A nanobody against a SnoaL-like domain-containing protein from Pelagibacterium

The target sequence, possibly a single domain of this SnoaL-like protein: MKTKITLSGECGNSPKNAFAEKVAVAVLTSDAEMLTQTLTGDCVVAFPDGREARGVEAALAAIAELGAAPEALTITHAITHGRVGAVNGTLVRAGKSVGFAFFLDFKNAKADSIAAIRLYRD

The starting nanobody: QVKLQQSGGGLVQPGGSLRLSCAASESLPNVYSVGWYRQAPGNQRELVATILSSGNIFYADSVKGRFTISRDNAKNTVYLQMNNLEPGDTAVYYCNLRRYESPIELDLYWGQGTQVTVSS

Co-folded model of the target and the binder:
């Protein structure tokens, strides 16, 4: 059994865009290694239902509740500017395609760590 | 391509122990991480434990202190030792392997699932 993840293919000249894209994938597939390496100790993750998780351990637990095994995941766009990133795409779950978007706050302009994530989902 | 074959599992009373095994068909150059997930009826598949590429191990809060993940690289096998089992641990357990097939394609390989049932 396999989950196929298709990346945008448009991030080749921008490490910041690629980083934002990988963070979105990590959230939607519960990639604890990527998230542990990139979330700040005081990070905040906000979900479509209004819940917030503060700190890495709480964030990982709440992200795991989203589910780790979509049938497919496709990133459409990943963009960044300054200390902000945005990523959108679609995922397939139970045969239904749903859209999603992330807004990311980087700790600093280098975009090597994440201070906040806000997930929107259809 | 990559096949994950699981073994172990079964019915156990509360407080009991089980060991799950997951054998990969071969070692692959782009293996990113290995882990265990579980899914109870009506719920989403959730992370239980993973071995990070750094060598560090992550456990979900609900299993910390009771479960131990380990691997035997010579056998391409990942284990989950589950001690002090509770009814809330009842689920189908899946092993997982993450691999990049190309710079823009990441695949998650899943084992076939192993039922664990904890009941009196």
């Amino acid at each position: 059994m396999k989950t196929k993840i298709t990346l945008s293919g448009e991030c080749g000249n921008s490490p910041k865009n690629a980083f934002a894209e990988k963070v979105a994938v990590a959230v939607l597939t519960s990639d604890a290694e990527m998230l542990t390496q990139t979330l700040t100790g005081d990070c905040v993750v906000a979900f479509p239902d209004g819940r917030e998780a503060r700190g890495v351990e709480a964030a990982l637990a709440a992200i795991a509740e989203l589910g780790a095994a979509p049938e497919a995941l496709t990133i459409t766009h990943a963009i960044t500017h300054g200390r902000v990133g945005a990523v959108n795409g679609t995922l397939v779950r139970a045969g239904k395609s749903v859209g999603f978007a992330f807004f990311l706050d980087f700790k600093n302009a280098k975009a090597d760590s994440i201070a906040a994530i806000r997930l929107y989902r259809d | 391509q990559v096949k994950l074959q699981q073994s172990g599992g079964g019915l156990v009373q509360p407080g009991g122990s089980l060991r799950l095994s997951c054998a990969a068909s071969e070692s692959l150059p782009n293996v990113y991480s290995v882990g265990w997930y579980r899914q109870a009826p009506g719920n989403q598949r959730e992370l239980v434990a993973t071995i990070l590429s750094s060598g560090n191990i992550f456990y979900a809060d609900s299993v910390k202190g009771r479960f131990t993940i380990s691997r035997d690289n010579a056998k391409n096998t990942v284990y989950l030792q589950m001690n002090n089992l509770e009814p809330g641990d009842t689920a189908v357990y899946y092993c997982n392997l993450r691999r990049y097939e190309s710079p823009i394609e990441l695949d998650l390989y899943w084992g076939q699932g192993t039922q664990v049932t904890v009941s009196s």

The site combined the target's N-terminal strand, beginning at Met1, with helices and loops around Thr29 to Glu33 and near Ala68. Nanobody residues Ile104, Leu106 and Leu108 in CDR3, followed by framework Trp110, made backbone hydrogen bonds with target Leu7, Ile5, Thr3 and Met1, respectively, in the manner of an antiparallel strand pair. The binder's Tyr32, Leu52 and Arg98 met a polar patch formed by target Thr29, Asp31 and Glu33, while other framework residues touched the surrounding surface.

Numbering is sequential along each chain and follows no antibody scheme. All structures and outcomes were computed, so every change in binding described here is a prediction rather than a measurement.

1. The paired swaps I104L and L108W made the modelled interaction much weaker than that of the starting design. Both original residues had paired with the target strand, and Leu108 had also rested against target Thr3, Ile5 and Thr29. The variant could not be placed reliably on the target. An indole may have been too bulky for the space at 108, although its effect could not be separated from that of I104L.

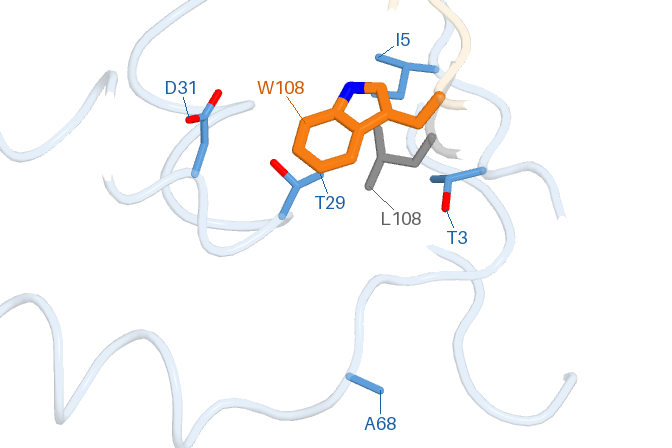
The L108W swap near target Thr3, Ile5 and Thr29, with the old side chain in gray, the new one in orange and target residues in blue. These views use one predicted model apiece and draw its polar contacts as dashes; the text counts only contacts that most of the models share.

2. With L52F and S53F, the nanobody was far less likely to bind, by the model. In CDR2, Leu52 had leaned on target Glu33, while Ser53 had no steady partner. No dependable binding geometry emerged after the swaps. Two adjacent phenyl rings were plausibly a poor match for this acidic surface.

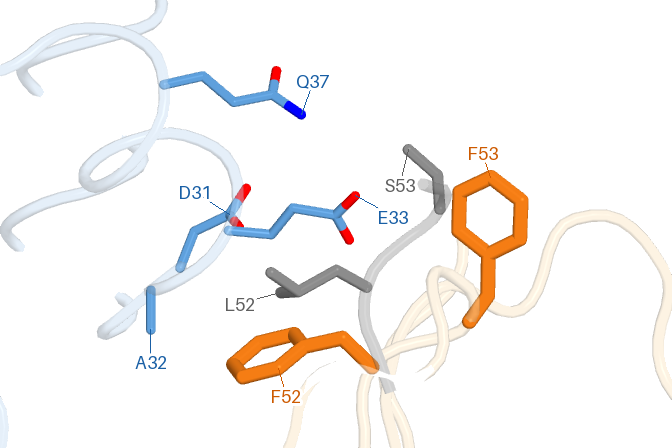
L52F and S53F beside target Asp31, Ala32, Glu33 and Gln37.

3. The combination of L106F and L108T was expected to reduce affinity greatly. The two CDR3 leucines had both contacted target Ile5 while their backbones bonded to its strand, and without them the binder's position was uncertain. A small, polar threonine may have covered that nonpolar side chain poorly, but neither swap was tested alone.

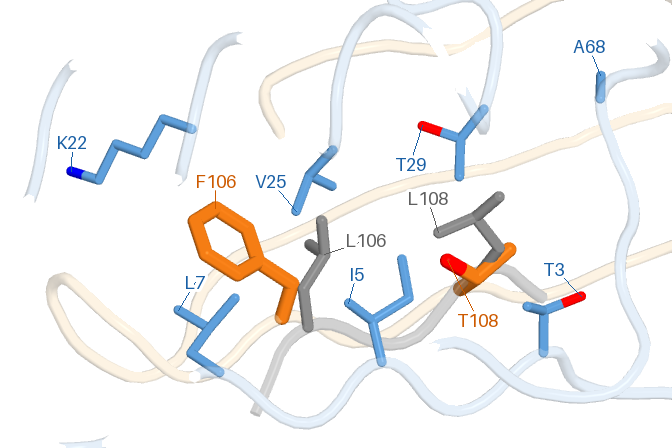
L106F and L108T, laid onto the earlier design's pose, near target Thr3, Ile5, Val25 and Thr29.

4. The single swap S54V was inferior by the score. Ser54 in CDR2 had made no lasting contact with the target, and the valine variant gave no trustworthy complex, so the contacts did not explain the loss.

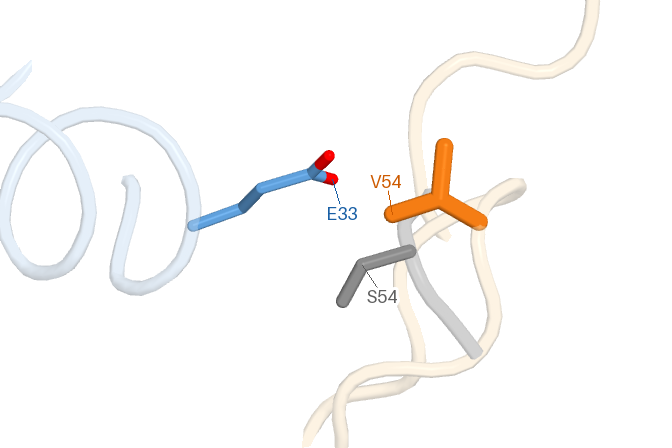
S54V, laid onto the earlier design's pose, with target Glu33.

5. After R98N, the modelled interaction became much weaker. Arg98 in CDR3 had hydrogen-bonded to both the backbone and side chain of target Thr29 and lain against Asp31. Asparagine, shorter and uncharged, probably could neither span that distance nor complement the acid, and the variant found no convincing placement. The starting nanobody remained the best design so far.

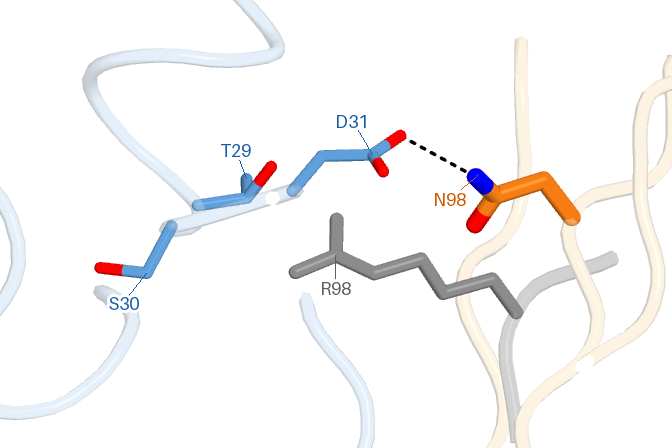
R98N facing target Thr29, Ser30 and Asp31.

6. Y100W was expected to enhance affinity. Tyr100 in CDR3 had lacked a steady contact, whereas tryptophan settled against target Leu7 and Lys22. Its larger ring presumably reached nonpolar surface on the leucine and along the lysine's hydrocarbon stem. Nearby, binder Ile104 gained a contact with target Leu7, and binder Glu105 formed a salt bridge with target Lys4. The swap was carried forward.

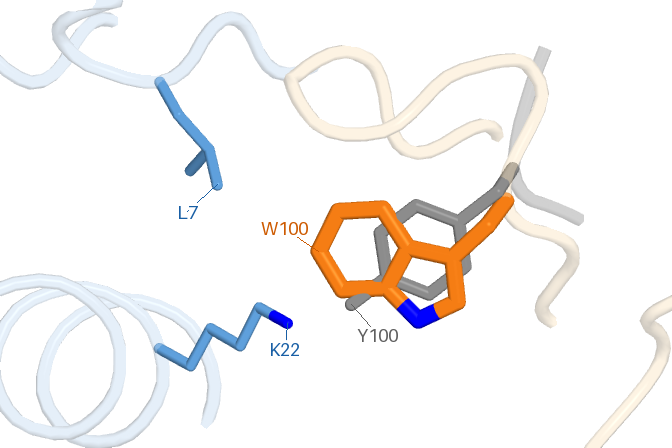
Y100W with target Leu7 and Lys22.

7. Together, Y32E and L108V made the nanobody more likely to bind, by the model. In CDR1, Tyr32 gave up its hydrogen bond and packing with target Asp31, and glutamate put a like charge near that residue, ordinarily a liability. Val108 kept the backbone bond to target Thr3 and the contact with Ile5, but no longer touched Thr29. The whole binder also shifted: its framework Tyr37 left target Ala68 for Ala32, gaining a hydrogen bond to the backbone there, and its Gln44 exchanged target Gly67 and Arg93 for Ala64. This new seating may have outweighed the repulsion, though neither swap could be credited alone. Both were kept.

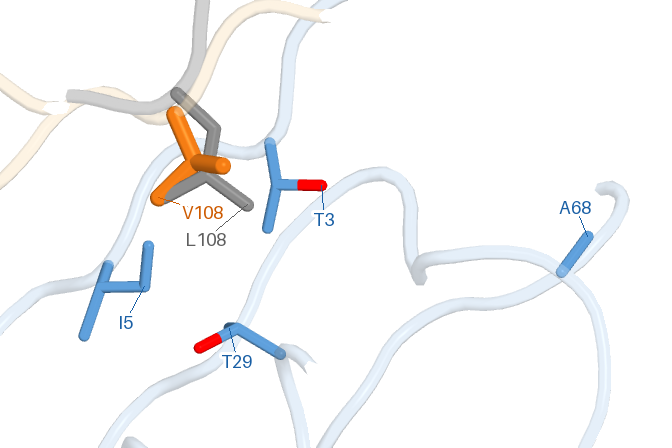
L108V among target Thr3, Ile5, Thr29 and Ala68.

8. I104G proved far inferior by the score to the best design so far. Ile104 had shared a backbone hydrogen bond with target Leu7, at one end of the paired strands. Glycine can make the same bond, yet the variant had no well-defined bound position. Added flexibility and the loss of a strand-favoring side chain may have loosened this part of CDR3.

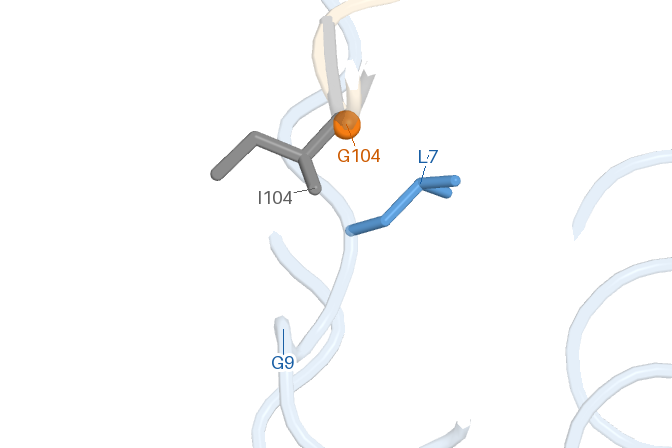
I104G next to target Leu7 and Gly9.

9. The swaps R98G and Y109D left the modelled interaction far weaker. By this stage Arg98 had a salt bridge to target Asp31 as well as a hydrogen bond to Thr29, and binder Tyr109 lay along target Lys2. The new complex was too uncertain to interpret. Losing the arginine side chain was a likely cause, in line with trial 5, though removing the ring at 109 may have contributed.

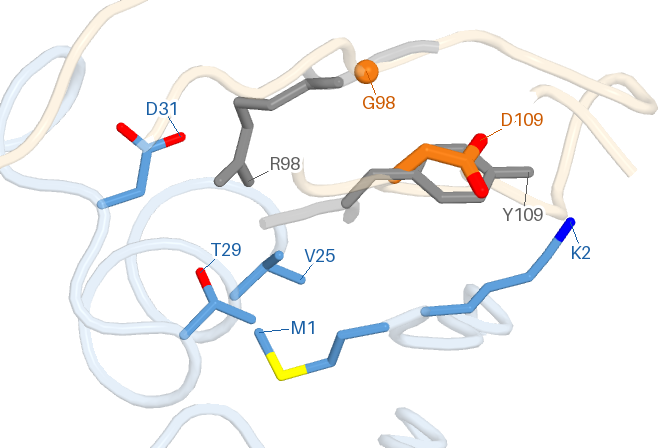
R98G and Y109D with target Lys2, Thr29 and Asp31.

10. L52I and Y109F left the expected affinity about the same. Phe109 contacted target Lys2 as tyrosine had, suggesting that the hydroxyl mattered little. Ile52 only grazed target Glu33, while the close approach of binder Glu32 to target Asp31 disappeared. Small losses and gains may have cancelled, and neither swap was retained.

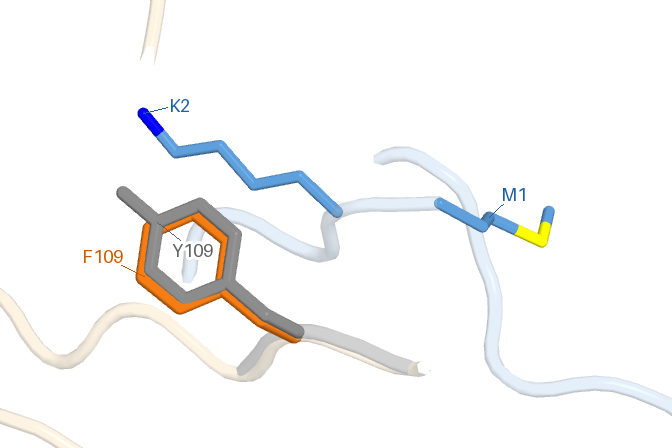
Y109F beside target Met1 and Lys2.

11. A variant bearing R98V and L106M was much less likely to bind, by the model. Valine could not reproduce the arginine's polar bonds to target Thr29 and Asp31, and methionine put a more flexible chain where Leu106 had met target Ile5. No reliable arrangement was found. Trial 5 pointed to position 98 as the likelier cause, without clearing L106M.

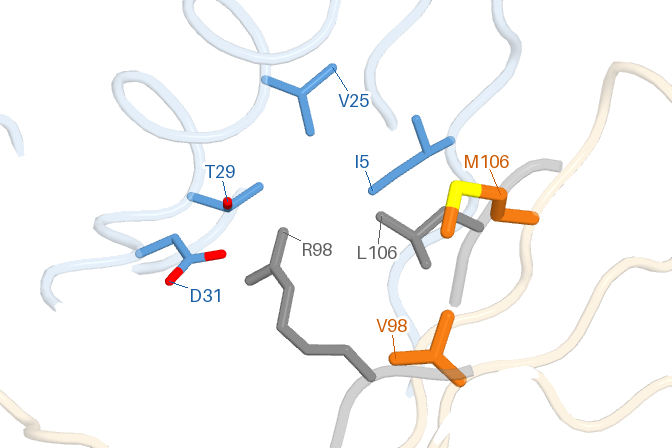
R98V and L106M near target Ile5, Val25, Thr29 and Asp31.

12. With L52R and L106Y, the modelled interaction got stronger. Where Leu52 had simply rested on target Glu33, arginine formed salt bridges to both Asp31 and Glu33. Tyr106 preserved the backbone bond and packing with target Ile5 and extended to Val25. Elsewhere, binder Glu32 gained a salt bridge to target Lys22, and binder Thr50 lost contact with target Glu33. Better charge matching and wider nonpolar coverage were both plausible contributors, and the two swaps joined the best design so far.

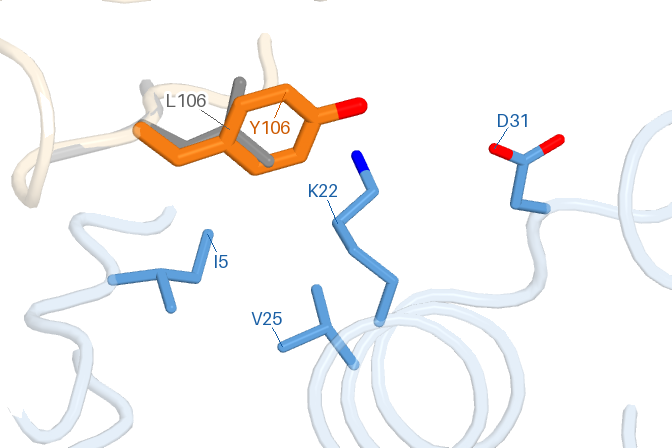
L106Y with target Ile5, Lys22, Val25 and Asp31.

13. The pair S102T and I104R was roughly level by the score. Position 102 in CDR3 had no steady partner before or after. Arg104 retained the backbone pairing with target Leu7, added hydrogen bonds to the backbone of Leu7 and Ser8, and lay against Leu7 and Gly9. The cost of ordering and desolvating a long, charged side chain may have offset these additions. The swaps were not carried forward.

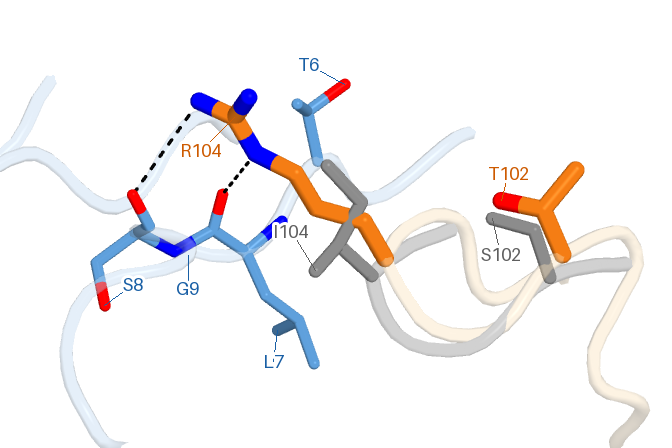
S102T and I104R along target Thr6, Leu7, Ser8 and Gly9.

14. R98E was expected to reduce affinity sharply. It put a negative charge where arginine had bonded to target Thr29 and paired with Asp31, and the binder no longer docked in a credible way. Repulsion from Asp31 probably compounded the loss of those bonds.

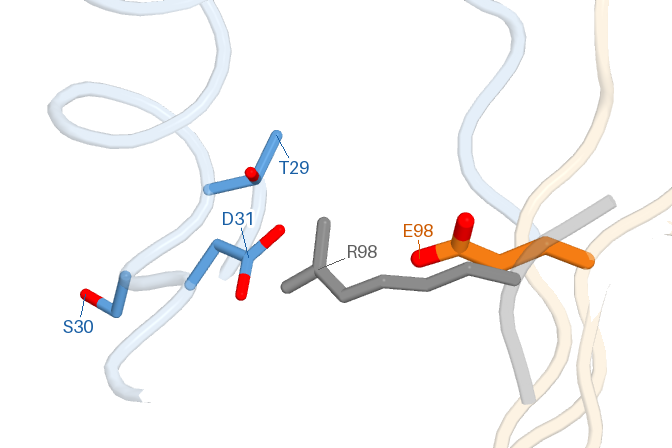
R98E facing target Thr29, Ser30 and Asp31.

15. After E105Q, the nanobody was about as likely to bind as before, by the model. This CDR3 residue lost its salt bridge to target Lys4, but glutamine still lay against that lysine and hydrogen-bonded to target Thr6 and the backbone of Ile5. The exchange appeared to be an even one, and Glu105 stayed.

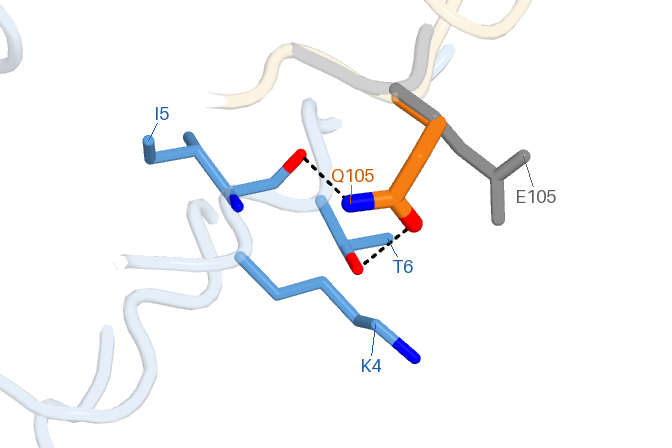
E105Q alongside target Lys4, Ile5 and Thr6.

16. R98H was far inferior by the score. The variant yielded no dependable complex in which to trace the former bonds to target Thr29 and Asp31. Histidine is shorter than arginine and mostly neutral, so, like the other replacements at 98, it probably lacked the necessary combination of reach and positive charge.

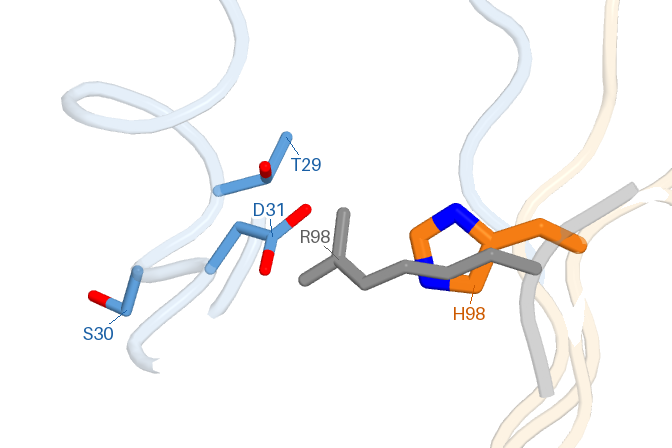
R98H facing target Thr29, Ser30 and Asp31.

The best design overall came from trial 12 and carried Y32E, L52R, Y100W, L106Y and L108V. Its interface was predicted with confidence, and its modelled interaction was much stronger than that of the starting nanobody.

The final sequence: QVKLQQSGGGLVQPGGSLRLSCAASESLPNVESVGWYRQAPGNQRELVATIRSSGNIFYADSVKGRFTISRDNAKNTVYLQMNNLEPGDTAVYYCNLRRWESPIEYDVYWGQGTQVTVSS

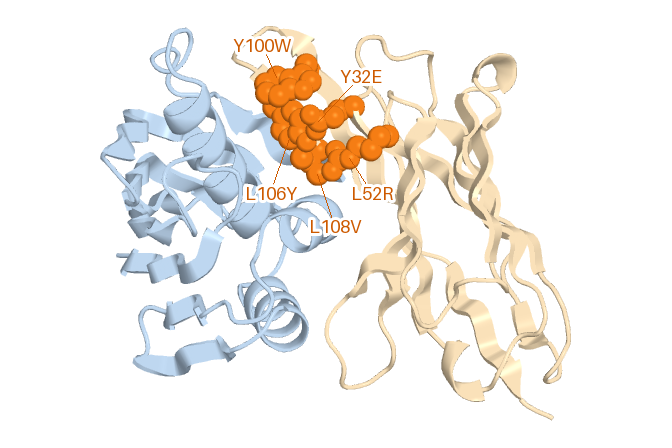
The whole final complex, with the target in pale blue, the binder in pale orange and the side chains that differ from the start as orange spheres.

For this target, the predictions favored a binder that paired with the N-terminal strand through its backbone at positions 104, 106, 108 and 110, and covered the adjacent nonpolar surface. Aromatic side chains suited binder position 100, against target Leu7 and Lys22, and, as tyrosine, position 106, against Ile5 and Val25. A compact aliphatic residue suited 108, where valine touched target Ile5 and Thr29 in the final complex. Of the retained swaps, only Y100W was tested alone.

The predictions also favored positive charge opposite the target's acidic patch. Binder Arg98 engaged target Thr29 and Asp31, and binder Arg52 bridged Asp31 and Glu33. In turn, binder Glu32, Glu105 and Asp107 met target Lys22, Lys4 and Lys2, respectively, although glutamine served about as well at 105. Either tyrosine or phenylalanine at 109 could lie against target Lys2, and framework Tyr37, Leu47 and Phe58 covered target Ala32 and Glu33.

The clearest changes to avoid, by these predictions, were replacing Arg98 and putting glycine at 104, with a smaller penalty for valine at 54. Tryptophan or threonine at 108, phenylalanine or methionine at 106, leucine at 104 and phenylalanines at 52 and 53 appeared only in unfavorable pairs, so their individual costs remained uncertain.